# Nanobody substitutions against a Nocardioides DUF7674 family protein

Target, a DUF7674 family protein from Nocardioides (possibly one domain of it): MSVRDDSAMMRSSDFVNLVIERVPEAEPKVRENLADNDGELLLHLLMSDLLRLAVSWFDHGMADPLERLLAAVDGGLAEGDDYVKGAVAVSFVDDTGWWESSTQPFIEAWPAGLQAEVDRQRSHRM

Starting nanobody, numbered sequentially along the chain: EVQLVESGGGVVQPGGSLRLSCVASRINYKLLIMAWYRQTPGNQRDWLATISFSGGADYADSVKGRFTVSRDNAKNTVYLQMNSLRPEDTALYYCRDPLGGYWGQGTLVTVSS

Backbone model:
């Protein structure tokens, strides 16, 4: 619907600031990303790290940070520019492996926007 | 508009120490992560160190053990303490908000005998 005005969309920097504010537990991953890449943010790699955090928190019953992280990632999909949306779709949603039965309990905990993205990707594979 | 102003550069002998400051002003959001870079003539800016709002810091291998980054969040200021300075540390030093992309103007450090 209204993702066409790039000046109003969340850029990579806005998304990462949102993550740090909402999910301070993820700040070490942001810092590591910058350090590993000579002070530059590589959003796709960070998104992969966020997915690994989310999986770990799900496996260990850490419901509160997981919910906050999923909400932030969902916000990036909903309000992000094309680059942020792409990073969520590829490096979070697709990389989860939503086609495997073992991932279904994790995905069932996702906000509606992220689950809708799984549905969108599933329809393109059929 | 974010403005980043470096200061504290100067001339120092090899083995000496110098402390740089970077003051952030007129910002519309918190500066959660700050970084230091340096540049020699004809080269790209080299990353040196990053510090988070909580004080966690990371360093390039070339400065580990000699340089320390710190911050005073009440003053919106980040510091770079440079010890055991060498002639190859001679450069223009910049602070940066890497997430927002803002750069300071730079402060010159010259290490010479």
């Amino acid at each position: 619907m209204s993702v066409r005005d790039d000046s109003a969309m969340m850029r990579s920097s806005d998304f990462v600031n949102l993550v740090i504010e909402r999910v301070p537990e993820a700040e070490p991953k942001v810092r590591e990303n910058l350090a590993d890449n000579d002070g530059e943010l590589l959003l796709h790699l960070l998104m992969s790290d966020l997915l690994r955090l989310a999986v770990s928190w799900f496996d260990h019953g850490m419901a509160d940070p997981l919910e906050r992280l999923l909400a932030a990632v969902d916000g990036g999909l909903a309000e992000g520019d094309d680059y942020v949306k792409g990073a969520v779709a590829v490096s979070f949603v697709d990389d989860t492996g939503w086609w495997e039965s073992s991932t279904q309990p994790f995905i069932e905990a996702w906000p509606a926007g992220l689950q809708a993205e799984v549905d969108r990707q599933r329809s393109h594979r059929m | 508009e974010v403005q980043l102003v470096e200061s504290g550069g100067g001339v120092v002998q090899p083995g000496g120490s110098l402390r740089l400051s970077c003051v952030a002003s007129r910002i519309n959001y918190k500066l959660l992560i700050m970084a230091w870079y340096r540049q020699t003539p004809g080269n790209q800016r080299d990353w040196l160190a990053t510090i988070s709002f909580s004080g966690g810091a990371d360093y390039a291998d070339s400065v580990k053990g000699r340089f320390t980054v710190s911050r005073d969040n009440a003053k919106n200021t980040v510091y770079l303490q440079m010890n055991s300075l060498r002639p190859e540390d001679t450069a223009l030093y910049y602070c940066r908000d890497p997430l927002g992309g803002y750069w300071g103007q730079g402060t010159l450090v010259t290490v010479s005998s």

All structures and binding effects described here are computed predictions rather than measurements.

## D58T

The CDR2 substitution D58T gives a poorer predicted binder than the starting design, our initial template. The binder's Asp58 forms a salt bridge with target Arg31 and rests against both that residue and Ala35. Threonine has no charge to offer the arginine, and the mutant cannot be placed reliably on the target.

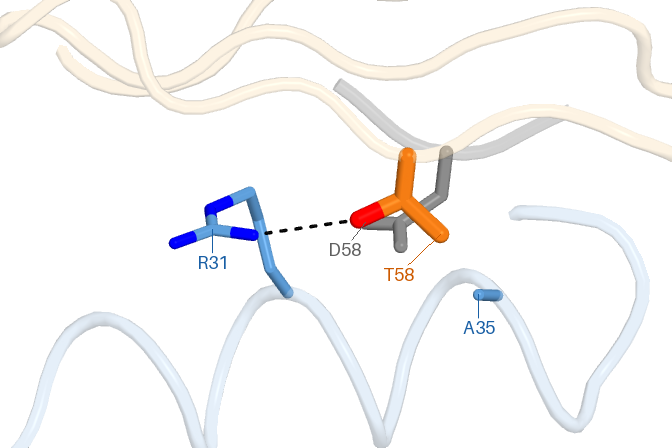
D58T near target Arg31 and Ala35, with the old side chain gray, the new one orange and target residues blue. Throughout, dashed lines are the polar contacts of just the one model drawn; the description keeps to bonds found in a majority of the models.

## D58E

D58E is also expected to reduce affinity. Glutamate keeps the negative charge but extends it by one methylene, and again no dependable binding mode emerges. Taken with threonine, this suggests that pairing with target Arg31 depends on length as well as charge. Asp58 stays.

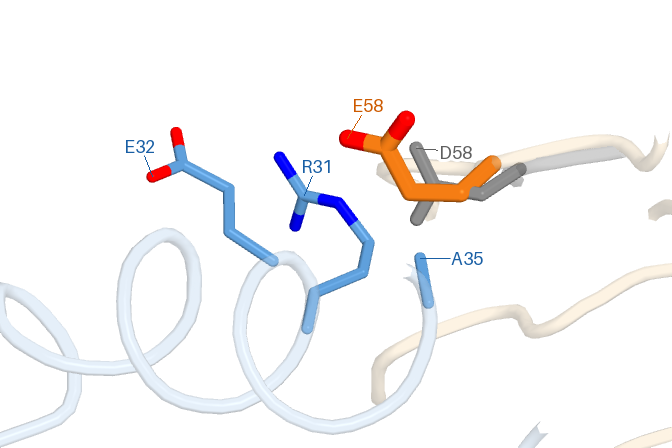
D58E near target Arg31, Glu32 and Ala35.

## I33Y

With I33Y in CDR1, predicted affinity is higher. Isoleucine lies against Ile20, Val30 and Leu34, a nonpolar patch on the target's helices. Tyrosine covers the same patch, reaches Arg31 and hydrogen-bonds to Glu27. Meanwhile the binder's Leu32 loses target Ile20, and its Ser52 loses Glu27. An aromatic ring with a polar tip seems to suit a greasy surface with a charged rim. This mutant becomes the template.

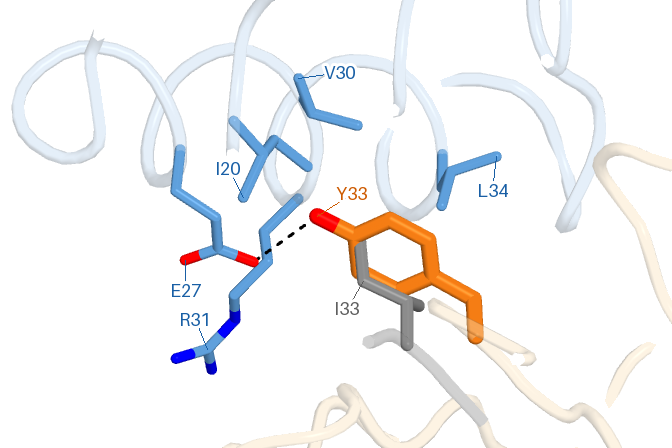
I33Y among target Ile20, Glu27, Val30, Arg31 and Leu34.

## Y33K

Y33K makes a much poorer predicted binder, and its position on the target is uncertain. Lysine could in principle pair with target Glu27, but it gives up the ring and brings positive charge toward the nonpolar patch and Arg31. Both probably count against it. Tyr33 is retained.

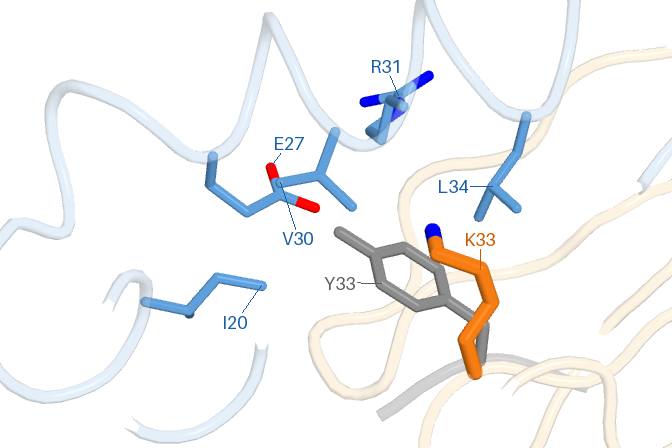
Y33K laid onto the earlier design's pose, with target Ile20, Glu27, Val30, Arg31 and Leu34.

## G100E

In CDR3, G100E leaves predicted affinity essentially unchanged. Glycine only grazes target Ser13, whereas glutamate hydrogen-bonds to it and forms a salt bridge with Arg11. However, the new carboxylate also sits near the target's negatively charged Asp14. Elsewhere, binder Pro98 gains contact with target Leu34, and binder Tyr33 loses Arg31. Gains and costs may cancel, and the template keeps glycine.

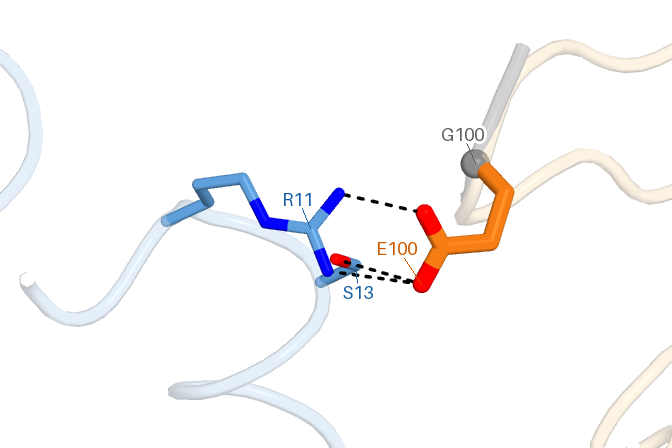
G100E beside target Arg11 and Ser13.

## L99I

L99I, also in CDR3, is expected to reduce affinity sharply. Leucine nestles against target Ser13, Val16 and Leu41; isoleucine keeps these and adds Leu34. Binder Pro98 also gains Leu34, while framework Trp47 loses target Ala35. These contacts do not explain so large a drop, though branching at the beta carbon, next to the backbone, may strain the loop. Leu99 remains.

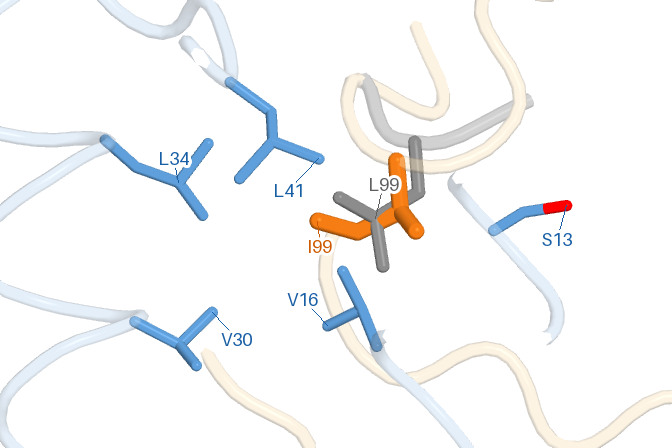
L99I among target Ser13, Val16, Val30, Leu34 and Leu41.

## G56W

Predicted affinity is lower with G56W in CDR2. Tryptophan leans on target Arg31, which glycine hardly reaches, and the interface rearranges. Binder Ser54 gains a hydrogen bond to Arg31 as the Ala57 backbone loses one. Binder Tyr29 and Pro98 pick up target Ser13 and Leu34, respectively, but Tyr33 loses Ile20 and Trp47 loses Ala35. The bulky ring may push the nanobody out of a better fit, so Gly56 stays.

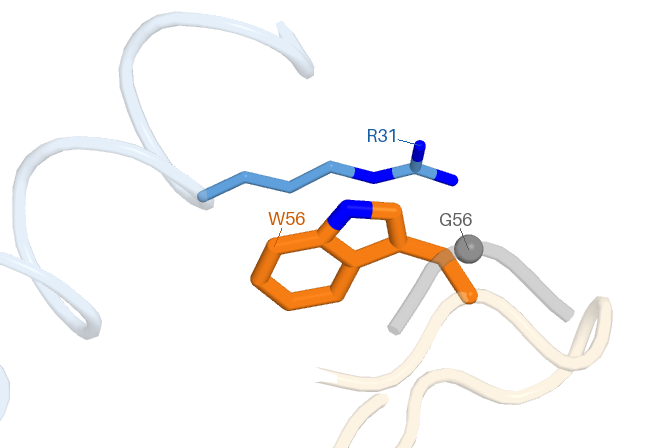
G56W next to target Arg31.

## L99T

The L99T mutant is a far poorer predicted binder. Leucine's contacts with target Ser13, Val16 and Leu41 give way to a complex that cannot be modelled with confidence. Threonine is shorter, polar and, like isoleucine, beta-branched, which plausibly makes it a poor match for this largely nonpolar site. The template is unchanged.

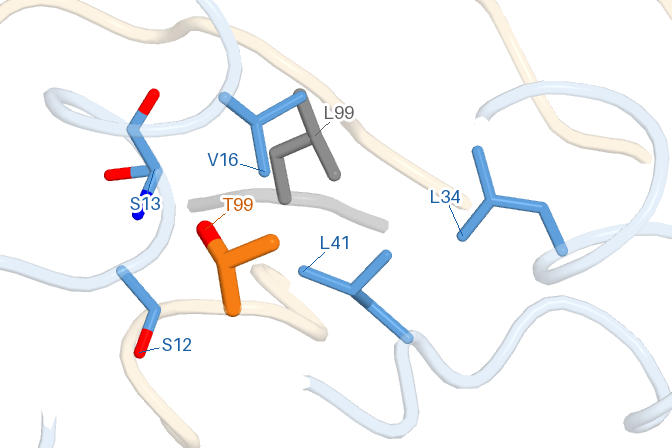
L99T near target Ser12, Ser13, Val16, Leu34 and Leu41.

## L32F

L32F in CDR1 is expected to enhance affinity. In the template, Leu32 contacts only target Asn17. Phenylalanine spans Asn17, Ile20 and Glu21 along a helix, restoring the Ile20 contact that this position lost with I33Y. Binder Asp58 also settles against target Arg31, and Pro98 against Leu34. The broader ring probably buries more of the helix face. Phe32 joins Tyr33 in the template.

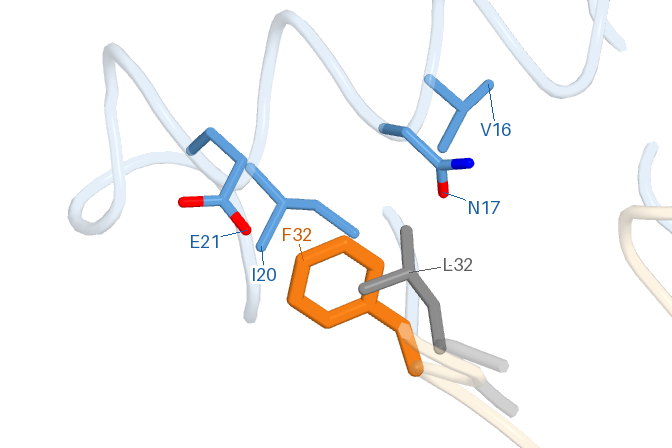
L32F alongside target Val16, Asn17, Ile20 and Glu21.

## G100D

G100D is about as good a predicted binder as the template. Where glycine just brushes target Ser13, aspartate lies against it, hydrogen-bonds to it and forms a salt bridge with Arg11. Binder Leu99 gains target Leu34, but framework Tyr37 loses its hydrogen bond to the target's Asp38 backbone. New polar contacts may only repay the cost of shedding water from the charged groups. The substitution is not carried forward.

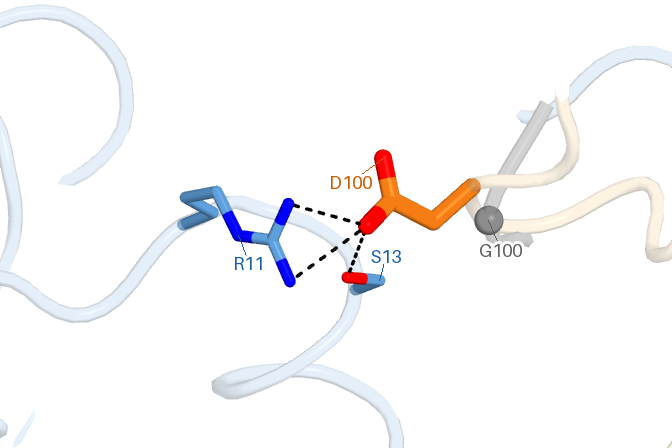
G100D beside target Arg11 and Ser13.

## P98S

Predicted affinity falls steeply with P98S in CDR3. Proline presents nonpolar carbons to target Leu34, whereas the serine mutant finds no convincing placement. A hydroxyl may be unwelcome against this hydrophobic side chain. Proline stays in the template.

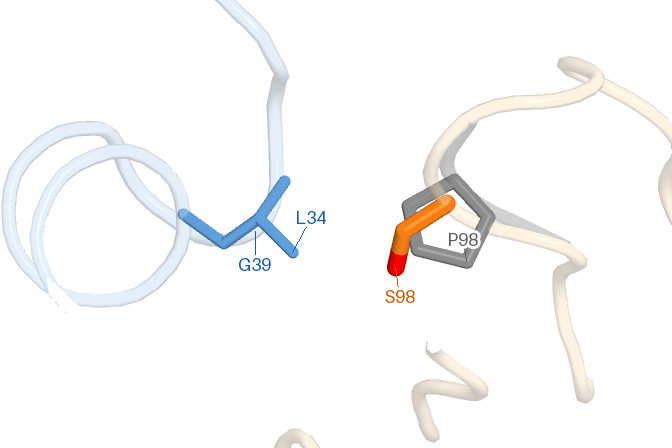
P98S laid onto the earlier design's pose, with target Leu34 and Gly39.

## T50E

T50E, in CDR2, yields a much poorer predicted binder. Threonine makes only glancing contact with target Leu34 and Gly39, and with glutamate the binding mode is unresolved. A longer, charged side chain would probably be crowded here and short of partners. Thr50 is kept: even a position with little contact can be sensitive.

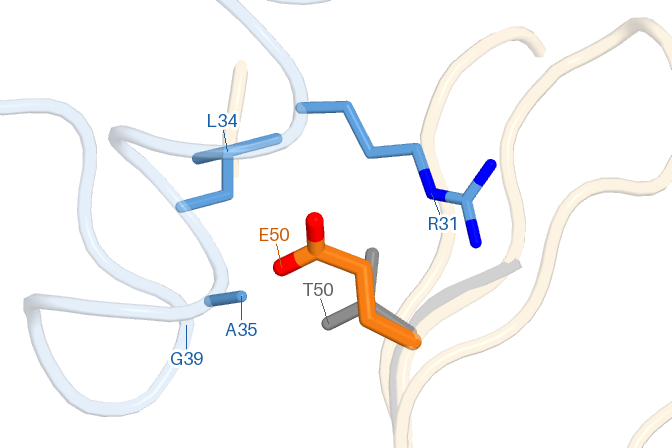
T50E laid onto the earlier design's pose, with target Arg31, Leu34, Ala35 and Gly39.

## G100Y

G100Y is expected to reduce affinity greatly. Tyrosine turns glycine's faint contact with target Ser13 into a close one and hydrogen-bonds to Asp14 and Asn17. Across the interface, binder Ser52 comes to rest against target Arg31, while Asp58 no longer lies snugly against it. The contacts do not account for the size of the loss, and Gly100 remains.

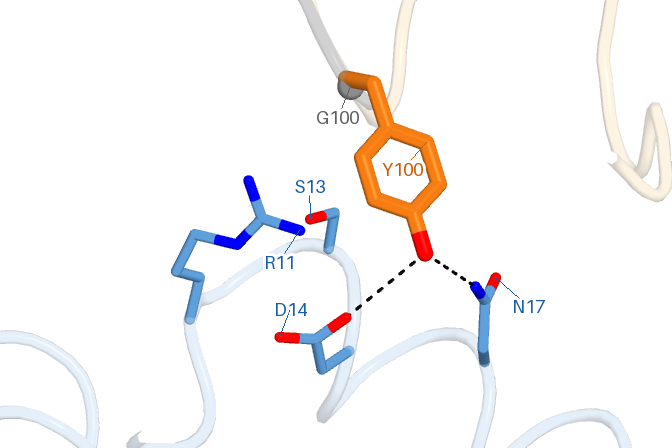
G100Y near target Arg11, Ser13, Asp14 and Asn17.

## L99V

With L99V, predicted affinity is lower. In this template leucine reaches target Val16 and Leu41; the shorter valine touches Ser13 and Val16 but misses Leu41. Binder Tyr33 gains a hydrogen bond to the target's Glu27 backbone yet loses Ile20, and Asp58 fits less closely against Arg31. Isoleucine, threonine and valine are all beta-branched, so leucine's shape may matter as much as its hydrophobicity. It stays.

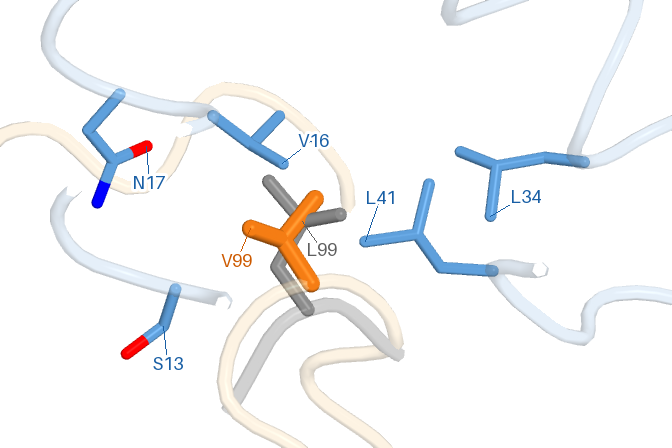
L99V among target Ser13, Val16, Asn17, Leu34 and Leu41.

## Y29V

Y29V in CDR1 makes no appreciable difference to predicted affinity. Tyrosine only skims target Asn17, and valine has no consistent contact with the target. The position appears peripheral, and the template keeps Tyr29.

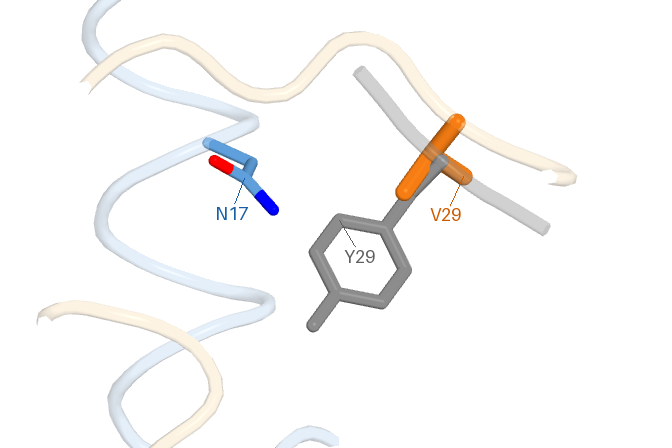
Y29V near target Asn17.

## P98A

The P98A mutant is a better predicted binder. Alanine preserves proline's contact with target Leu34, and the neighboring binder residue Leu99 now reaches Leu34 too. Removing the proline ring may let CDR3 settle closer. Serine also removes the ring but fares far worse, which suggests that the side chain needs to stay nonpolar. Ala98 enters the template.

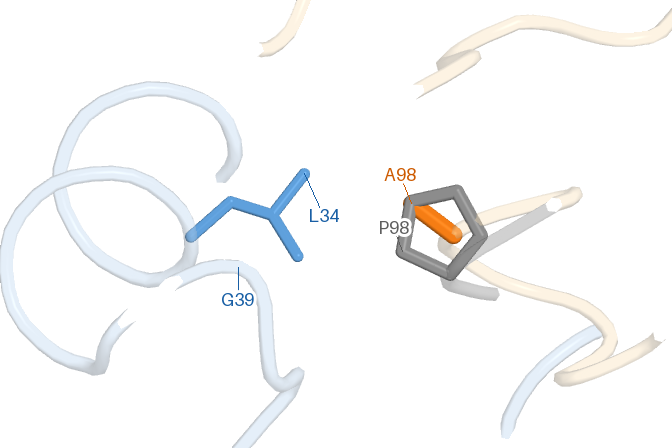
P98A beside target Leu34 and Gly39.

## G100E with Phe32 and Ala98

In the current template, G100E is expected to reduce affinity sharply. Glycine still only grazes target Ser13, but the glutamate mutant now has no trustworthy binding mode. The same substitution was neutral before L32F and P98A, so its effect appears to depend on context, although neither change can be singled out as the cause. Gly100 is retained.

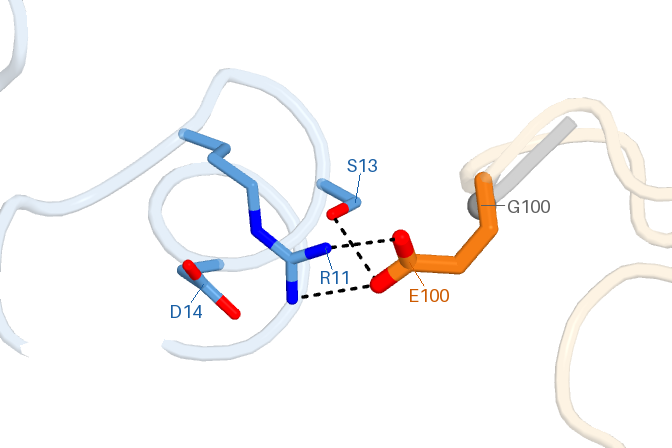
G100E near target Arg11, Ser13 and Asp14.

## The final design and what the target wants

The best design overall is L32F/I33Y/P98A. It is a far better predicted binder than the starting nanobody, and its interface is modelled with moderate confidence.

Final nanobody: EVQLVESGGGVVQPGGSLRLSCVASRINYKLFYMAWYRQTPGNQRDWLATISFSGGADYADSVKGRFTVSRDNAKNTVYLQMNSLRPEDTALYYCRDALGGYWGQGTLVTVSS

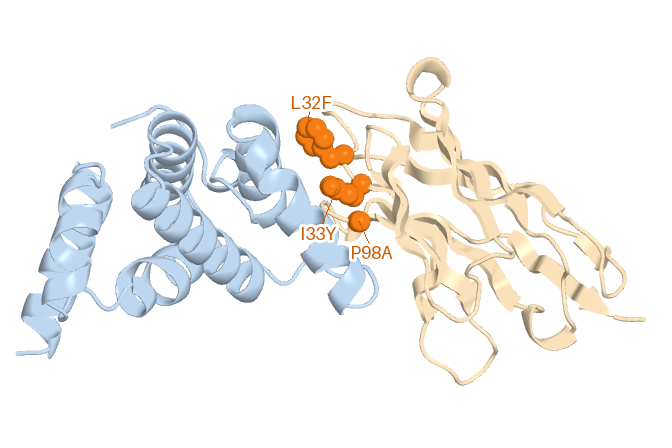
The final complex, with the target pale blue, the binder pale orange and side chains that differ from the start as orange spheres.

The predictions favor well-shaped nonpolar coverage of the target's helices. In CDR1, this means aromatic rings: Phe32 over target Asn17, Ile20 and Glu21, and Tyr33 over Ile20, Val30, Arg31 and Leu34, with a hydrogen bond to Glu27. In CDR3, it means a small nonpolar Ala98 against target Leu34, and Leu99 against Val16, Leu34 and Leu41.

Polar contacts surround this core. Binder Asp58 is preferred over threonine or glutamate for pairing with target Arg31, which also hydrogen-bonds to the binder's Ala57 backbone. Binder Tyr37 hydrogen-bonds to the backbone of target Asp38 and Gly39, Trp47 covers those residues and Ala35, and Arg96 forms a salt bridge with Glu40. These last three binder positions were never substituted, so their preferences are untested.

The predictions disfavor lysine at binder position 33, glutamate at 50, tryptophan at 56, serine at 98 and beta-branched side chains at 99. Position 100 is best left as glycine, since replacements are at best neutral even when they add salt bridges or hydrogen bonds.